The starting design is a 65-residue helical minibinder that lays its second and third helices against a metal-sensing transcriptional repressor from Bacillota, or possibly one domain of that protein.

Target sequence: MTTPGPASCKEILQRLRTLKGHVTGVEKMIEEGADCSALLVQVAALDAILGRIRDYLLEEQLESCLREAAHLPEEDRSRRVHEVVSTWSKLLNKK

Starting binder sequence: SPRYDRLRRDFDAAVAELLASESERSREIGRLLVPVGAVVAEMGDDDRERILAVALRVAERWAAA

Predicted starting complex, target first:
């Protein structure tokens, strides 16, 4: 298992803080009576922020996998990378 | 999708650059990334664009190294 490196943790935390602030803003919009169209735009922005965090984690996982492949027997290297990427379908869209 | 097609062309180009590298490490990374394109192609339309963009950024990082 791979944990994000220090620079990646900083990047993820920054995006999470943006998400928290954005959620607070949406709460205030609801309290002030914003219509559904305005709220849908804001919900899409929240979804985009989460998507960027997910993408960053996927990058870190693939990067780590590529670096670690040199430590595997040659016959296992491509299979390991294929396995990591194949699980991503389950994370993103498998129902 | 025009976006997917563009991402795929860029990904294939980055992998080709890695495969042609003077560095054996870079050539090995290129070989490891080839099957990633095949896996991504089997995903749903929205997911495949997102994942291909991720794979492209990684490939470009290695190609620039």

Every structure and outcome described here comes from prediction, and nothing has been measured.

On binder helix 2, Ile29, Leu32 and Leu33 gather around target Leu66, while Val36, Val39 and the loop residue Met43 meet target Val85. On helix 3, Ile51, Val54 and Val58 cover a stretch including target Leu58, Leu62, Trp88 and Leu92. Binder Arg57 and Arg61 form salt bridges with target Glu59, and Arg61 and Trp62 engage target Glu63. Binder Arg25 and Arg50 sit near like charges, target Arg67 and Arg54 respectively.

Each trial changes the binder and is compared with the running best, initially this design.

## Trial 1: V58R

Binder Val58, on helix 3, rests against target Glu59 and Leu62. With V58R, the modelled interface deteriorates sharply, and no reliable docking emerges. Although acidic residues are nearby, a long, charged side chain probably fits poorly where valine covers a leucine.

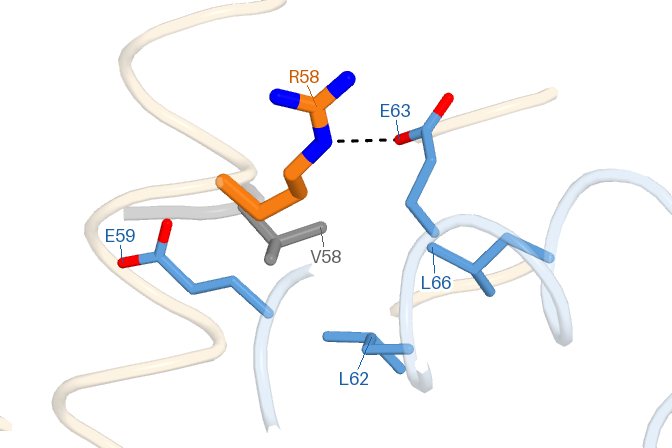
V58R beside target Glu59, Leu62, Glu63 and Leu66, with the old side chain gray, the new one orange and target residues blue. In every panel, a dashed line is a polar contact in that particular model; the text counts only contacts that most of the models share.

## Trial 2: P35T

P35T replaces a helix 2 proline that only grazes target Ser78. The modelled interface improves, making this the running best. Thr35 hydrogen-bonds to target Ser78 and touches His82. Its hydroxyl seems suited to this polar patch, and removing proline may also steady the helix.

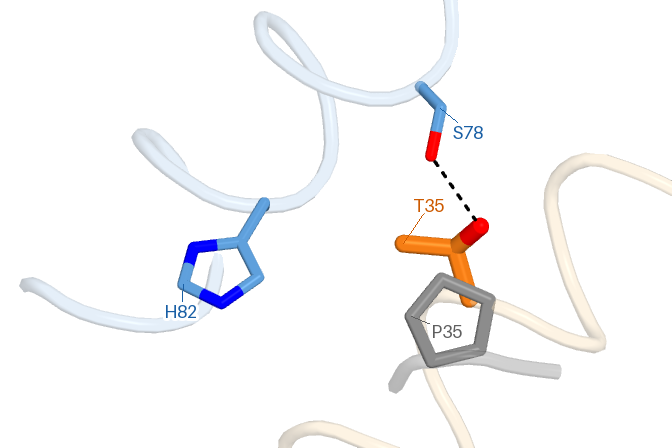
P35T with target Ser78 and His82.

## Trial 3: V54T

Binder Val54, on helix 3, contacts target Asp55, Leu58, Glu59 and Trp88. Under V54T the modelled interface deteriorates, so valine stays. Threonine keeps all these neighbours except Asp55, and binder Met43 gains target Ser89. The two side chains are similar in shape, so the likely cost is a hydroxyl placed against nonpolar surface.

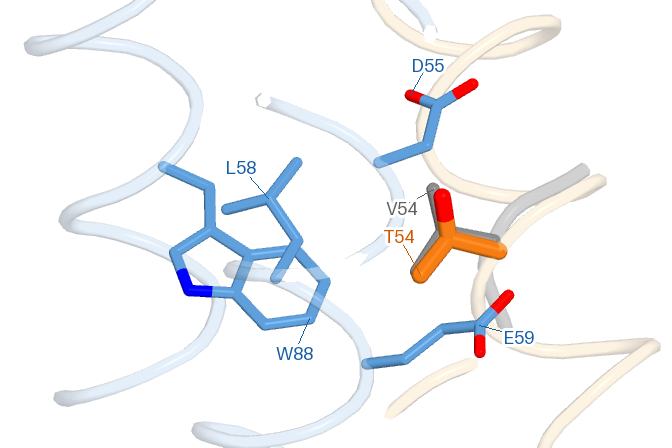
V54T with target Asp55, Leu58, Glu59 and Trp88.

## Trial 4: E28R, V39T, V40Q, V54W

On helix 2, E28R removes a salt bridge to target Arg77, V39T alters a contact with target His82 and Val85, and V40Q affects a residue with no steady partner. V54W replaces the valine beside target Leu58 and Trp88. The modelled interface deteriorates severely, leaving the binder's placement uncertain. Charge repulsion at binder position 28 and crowding at 54 are plausible but cannot be separated.

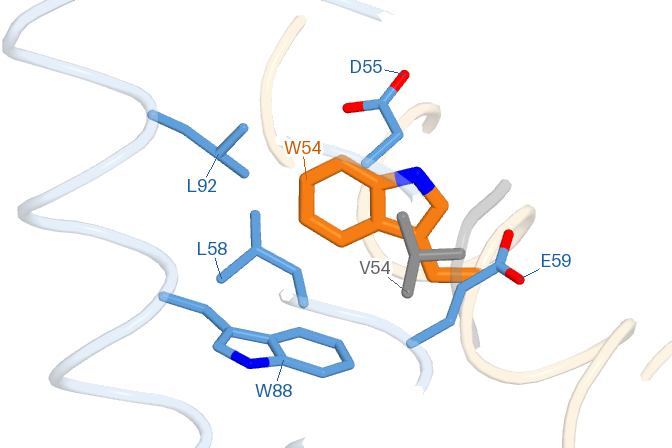
V54W with target Asp55, Leu58, Glu59, Trp88 and Leu92.

## Trial 5: V58A

V58A shortens the binder valine that meets target Glu59 and Leu62. A large deterioration of the modelled interface follows, with no dependable binding arrangement. Alanine probably leaves a gap over target Leu62. Taken with the arginine result, this suggests that the site needs a close fit.

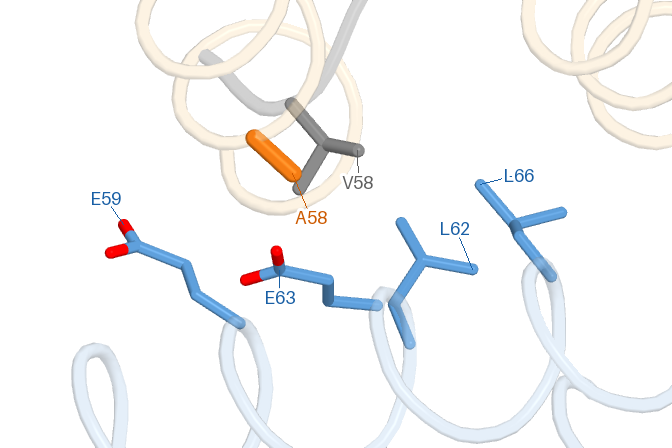
V58A with target Glu59, Leu62, Glu63 and Leu66.

## Trial 6: I29S

Binder Ile29, on helix 2, lies against target Leu66. When I29S is made, the modelled interface deteriorates. Serine finds no steady partner. Binder Leu32 trades target Arg77 and Val81 for Ala70, Trp62 reaches target Leu66, and Thr35 touches target Ser78 without its hydrogen bond. The isoleucine apparently helps hold helix 2 in position.

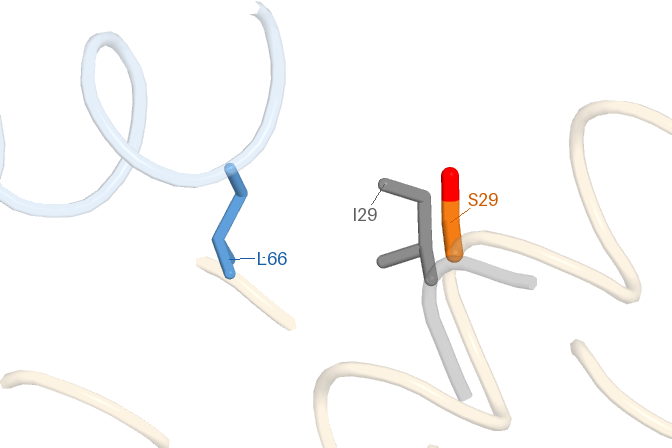
I29S with target Leu66.

## Trial 7: E28L

E28L replaces the glutamate that leans on target Arg77 and forms a salt bridge with it. The modelled interface is essentially unchanged, and the running best stands. Leucine touches target Ala70 and Arg77, so nonpolar contact may make up for the lost charge pair.

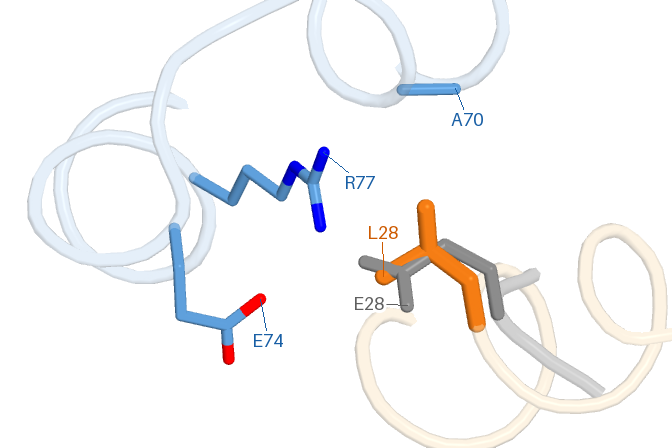
E28L with target Ala70, Glu74 and Arg77.

## Trial 8: E28T, D47A, I51F

E28T replaces that same partner of target Arg77. On helix 3, D47A removes an aspartate that here hydrogen-bonds to target Ser89 and touches Leu92, and I51F enlarges a residue against target Trp88 and Leu92. Together they improve the modelled interface, and all three are carried forward.

Thr28 meets target Ala70 and Arg77, Ala47 brushes target Leu92, and Phe51 adds target Leu58 to its neighbours. Binder Leu32 gains target Ala69 and Val36 gains target Leu62, although binder Arg31 now approaches the like-charged target Arg77. Broader nonpolar contact may explain the gain, but no single change can be credited.

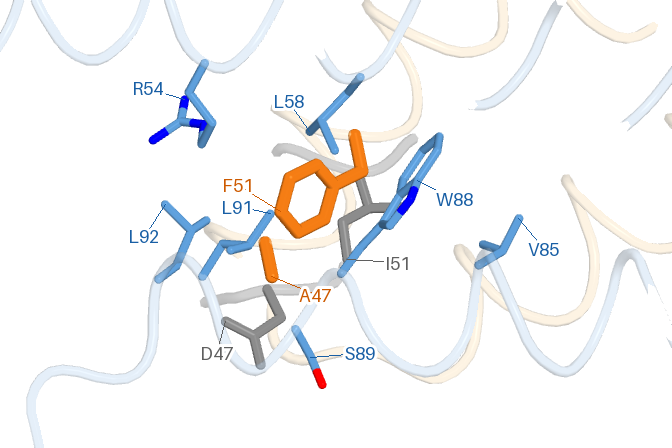
I51F and D47A with target Arg54, Leu58, Val85, Trp88, Ser89, Leu91 and Leu92.

## Trial 9: T28Y, L32I, R61Y

T28Y enlarges the residue by target Ala70 and Arg77. L32I reshapes one contacting target Leu66, Ala69, Arg77 and Val81, and R61Y removes salt bridges to target Glu59 and Glu60. The modelled interface deteriorates greatly, and the binder has no convincing placement. Disturbed packing on helix 2 or the lost charge pairs could be responsible.

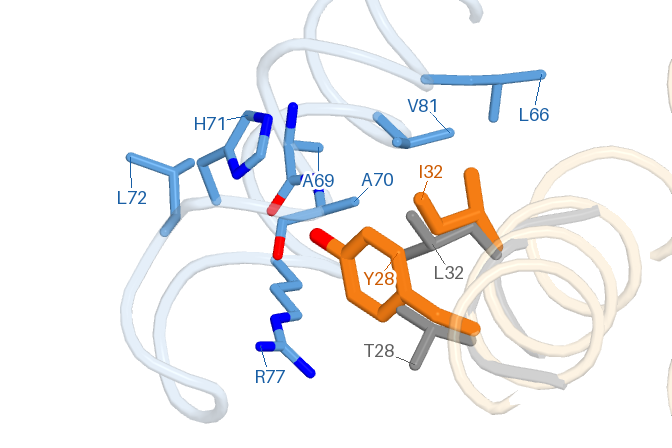
L32I and T28Y, laid onto the earlier design's pose, with target Leu66, Ala69, Ala70, His71, Leu72, Arg77 and Val81.

## Trial 10: I29T, V36N, A55V

I29T and V36N put polar groups where the binder meets target Leu66 and target Leu62 and Val85, respectively. A55V enlarges a helix 3 residue that skims target Leu62. The result is a steep deterioration of the modelled interface, with docking unresolved. Burying polar groups against these hydrophobic residues is a likely cost, though the extra bulk may contribute.

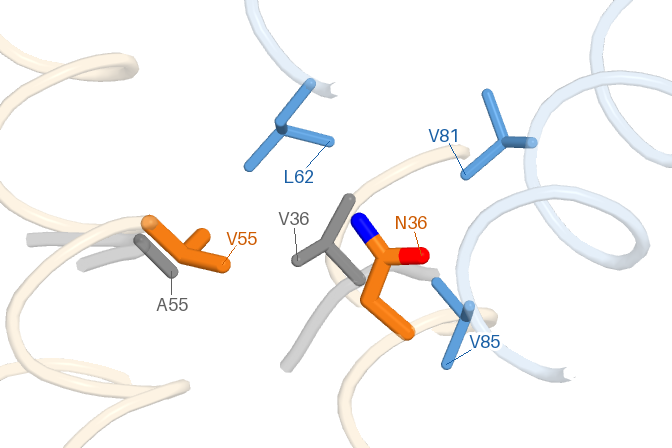
V36N and A55V with target Leu62, Val81 and Val85.

## Trial 11: L33Y, T35Y, R57N, R61N

L33Y replaces a contact with target Leu66, and T35Y replaces the threonine at target Ser78 and His82. R57N and R61N remove both arginines paired with target Glu59, the latter also paired with Glu60. Here the modelled interface deteriorates drastically, and no trustworthy complex forms. The rings may crowd helix 2 while helix 3 loses its charge complement.

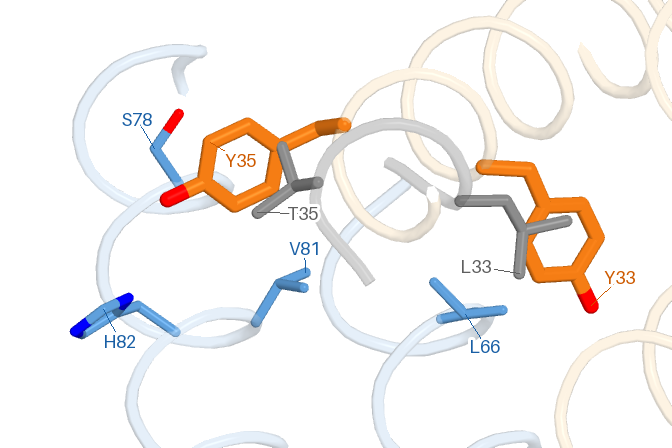
T35Y and L33Y with target Leu66, Ser78, Val81 and His82.

## Trial 12: G44T

Binder Gly44 lies in the loop between helices 2 and 3, without steady target contact. G44T leaves the modelled interface about the same and is not kept. Threonine also stays clear of the target, which probably explains the indifference.

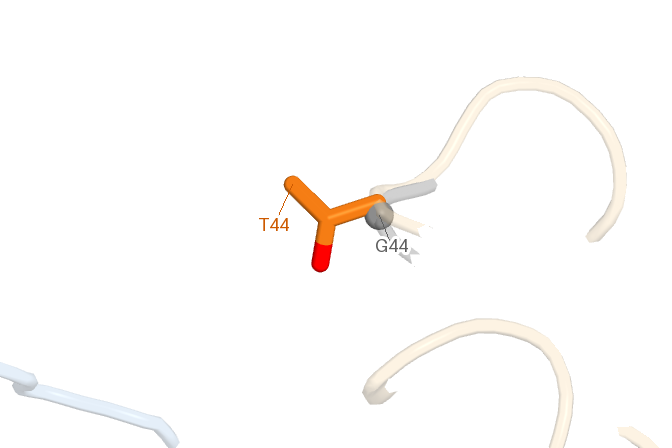
G44T, with no target residue close enough to be drawn.

## Trial 13: R25E, F51P, V58T

R25E reverses the charge near target Arg67. F51P replaces the ring against target Leu58, Trp88 and Leu92, and V58T adds polarity at target Glu59 and Leu62. The modelled interface deteriorates with this set. Glu25 finds no steady partner, Pro51 loses target Leu58, Thr58 retains only target Leu62, and binder Val36 loses that leucine. Proline may distort helix 3, or the hydroxyl may suit its surroundings poorly.

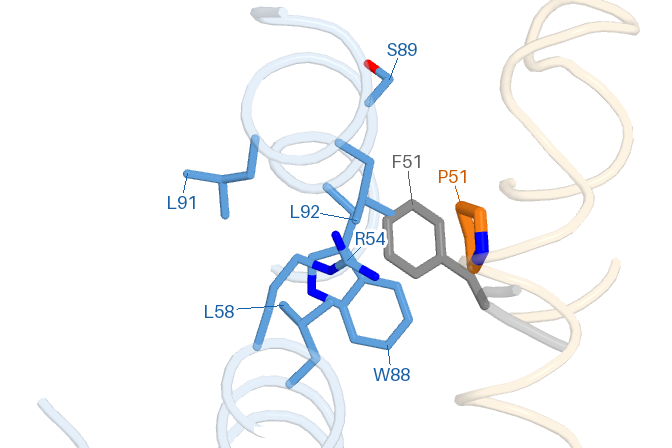
F51P with target Arg54, Leu58, Trp88, Ser89, Leu91 and Leu92.

## Trial 14: R25K, V39I, A55G, V58I

R25K keeps a positive charge near target Arg67, and V39I enlarges the contact with target His82 and Val85. A55G trims the residue grazing target Leu62, while V58I extends the one at target Glu59 and Leu62. The modelled interface deteriorates markedly.

All four positions keep their neighbours, and Ile58 adds target Glu63. Other contacts shift: binder Thr28 loses target Arg77, and Thr35 gives up its hydrogen bond to target Ser78 and its His82 contact, while Leu32, Thr35 and Phe51 each find new partners. The larger side chains may displace the binder, but the contacts do not fully explain so large a loss.

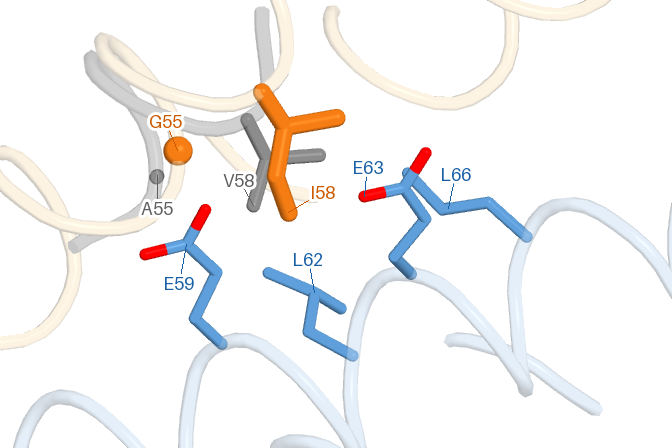
V58I and A55G with target Glu59, Leu62, Glu63 and Leu66.

## Trial 15: A16G, R25L, D46E, F51A

A16G on helix 1 and D46E on helix 3 alter residues without steady target contact. R25L removes the charge near target Arg67, and F51A removes the ring against target Leu58, Trp88 and Leu92. The modelled interface improves, and this becomes the running best.

Leu25 lightly touches target Ala70, Ala51 keeps only target Trp88, and Gly16 and Glu46 remain clear. Binder Ala47 settles against target Leu92, while Thr35 loses target His82. Relief of charge repulsion may help, although R25E also removed it in a set that fared worse. The cause is not isolated, but a large side chain at binder position 51 is evidently dispensable.

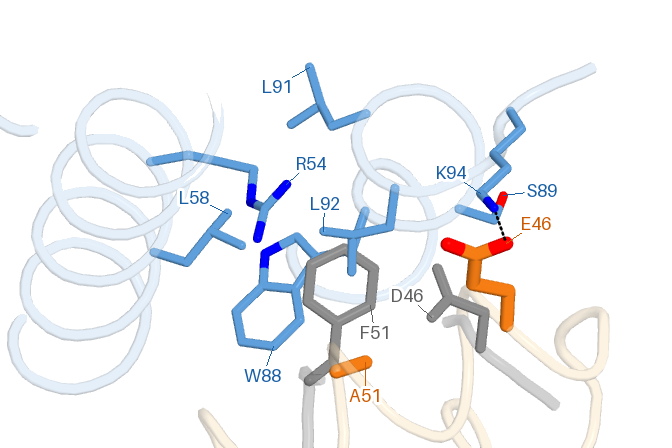
F51A and D46E with target Arg54, Leu58, Trp88, Ser89, Leu91, Leu92 and Lys94.

## Trial 16: A47L, R50H, A55L, R61Y

A47L and R50H change two residues touching target Leu92, the second also near target Arg54. A55L adds bulk by target Leu62, and R61Y removes salt bridges, now to target Glu59 and Glu63. The modelled interface deteriorates heavily, with no credible docking. Crowding along helix 3 and the lost salt bridges are both candidates.

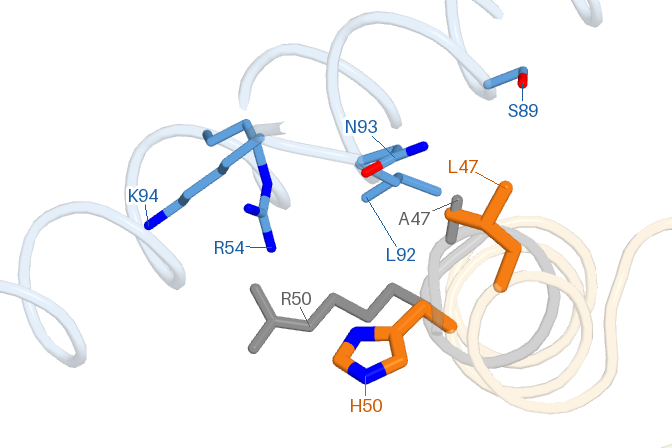
A47L and R50H with target Arg54, Ser89, Leu92, Asn93 and Lys94.

## Trial 17: E46W, V54L, A55I, R61L

E46W alters a residue clear of the target. V54L and A55I enlarge the side chains at target Leu58 and Trp88 and at target Leu62, respectively, and R61L removes the partner of target Glu59 and Glu63. This combination brings a severe deterioration of the modelled interface, and the binder's position becomes uncertain. Added hydrophobicity probably cannot offset a poorer fit or missing charge pairs.

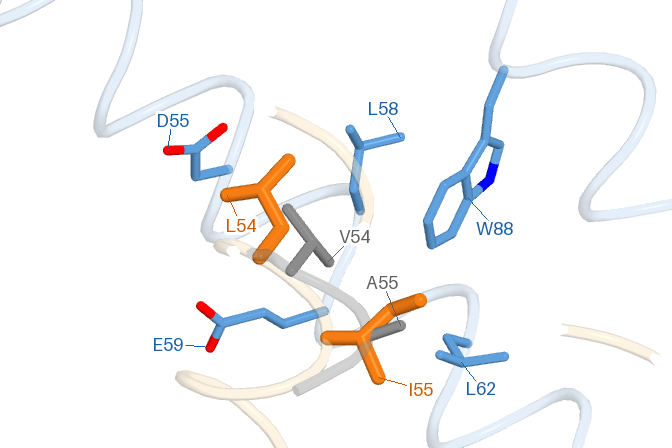
V54L and A55I, laid onto the earlier design's pose, with target Asp55, Leu58, Glu59, Leu62 and Trp88.

## Trial 18: V58W

V58W puts a large ring in place of the valine against target Glu59 and Leu62. The modelled interface deteriorates substantially. Trp58 lands instead on target Leu66, Arg67 and Ala70. Binder Leu33 loses target Leu66, Met43 loses target Val85, and Trp62 loses its hydrogen bond to target Glu63. The ring seems too large for the valine's site and shifts the binder.

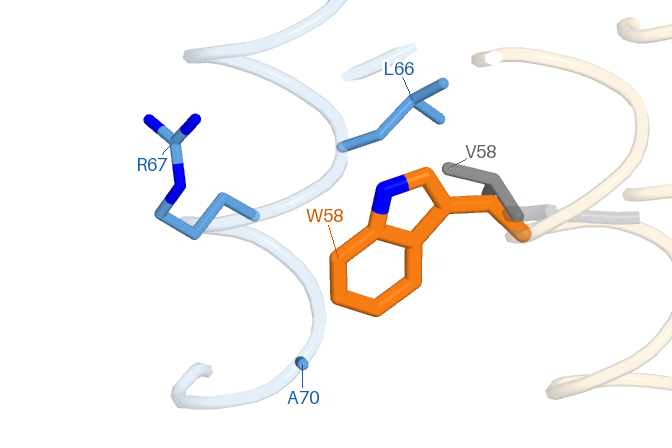
V58W, with the old binder laid onto the new pose, beside target Leu66, Arg67 and Ala70.

## Trial 19: V36A, E46D, A47S, R61M

V36A shrinks the contact with target Leu62 and Val85, and E46D shortens a residue with no steady partner. A47S adds a hydroxyl by target Leu92, and R61M removes the charge paired with target Glu59 and Glu63. The modelled interface deteriorates sharply, and no reliable arrangement is found. A cavity at binder position 36 and the missing salt bridges are plausible causes.

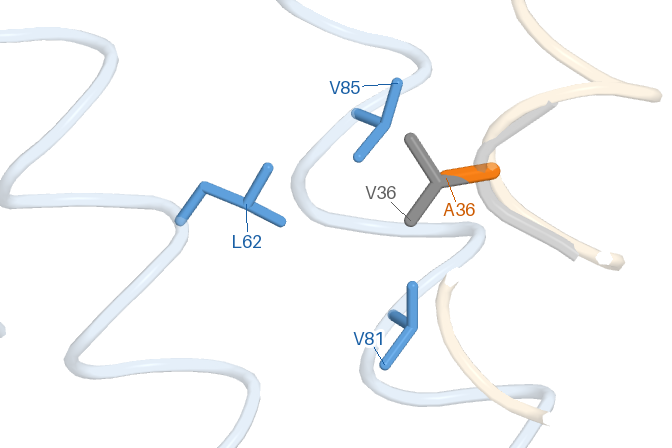
V36A, laid onto the earlier design's pose, with target Leu62, Val81 and Val85.

## The overall best design

The best design comes from trial 15 and differs from the start by A16G, R25L, E28T, P35T, D46E, D47A and I51A. Its modelled interface is greatly improved over the start and is predicted with confidence.

Final binder sequence: SPRYDRLRRDFDAAVGELLASESELSRTIGRLLVTVGAVVAEMGDEARERALAVALRVAERWAAA

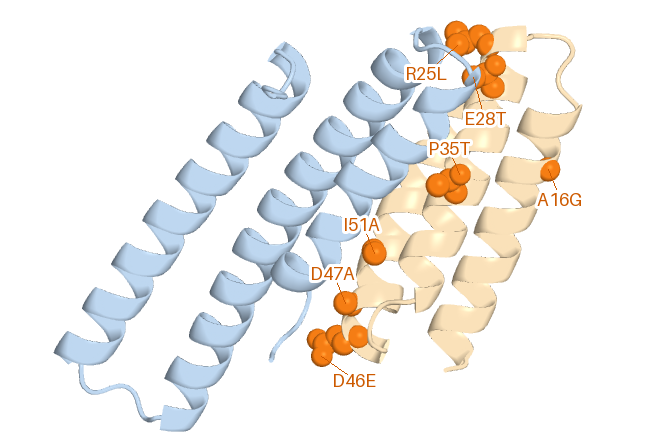
The whole final complex, with the target pale blue, the binder pale orange and side chains that differ from the start as orange spheres.

## What this target wants

The predictions favor closely fitted aliphatic side chains across target Leu58, Leu62, Leu66, Val81, Val85 and Trp88. Binder Val58 is the clearest case, since arginine, alanine and tryptophan each cause a large loss on their own. Single changes also support Val54 and Ile29 over polar replacements. Binder Leu32, Leu33, Val36, Val39 and Met43 complete this surface, though none is tested alone.

Around that core, the predictions favor threonine at binder position 35, hydrogen-bonded to target Ser78, and appear to favor Arg57 and Arg61 facing target Asp55, Glu59 and Glu63, with Trp62 also bonding to Glu63. Every set that replaces binder Arg61 or Ala55 fares far worse, but other changes always accompany them. There is more freedom at binder positions 28, 44 and 51, and the best design has uncharged residues at 25, 28 and 47.

The changes to avoid, on this computed evidence, are those that add bulk, gaps or polar groups to the central hydrophobic contacts, and probably those that strip positive charge from the face opposite the target's acidic patch.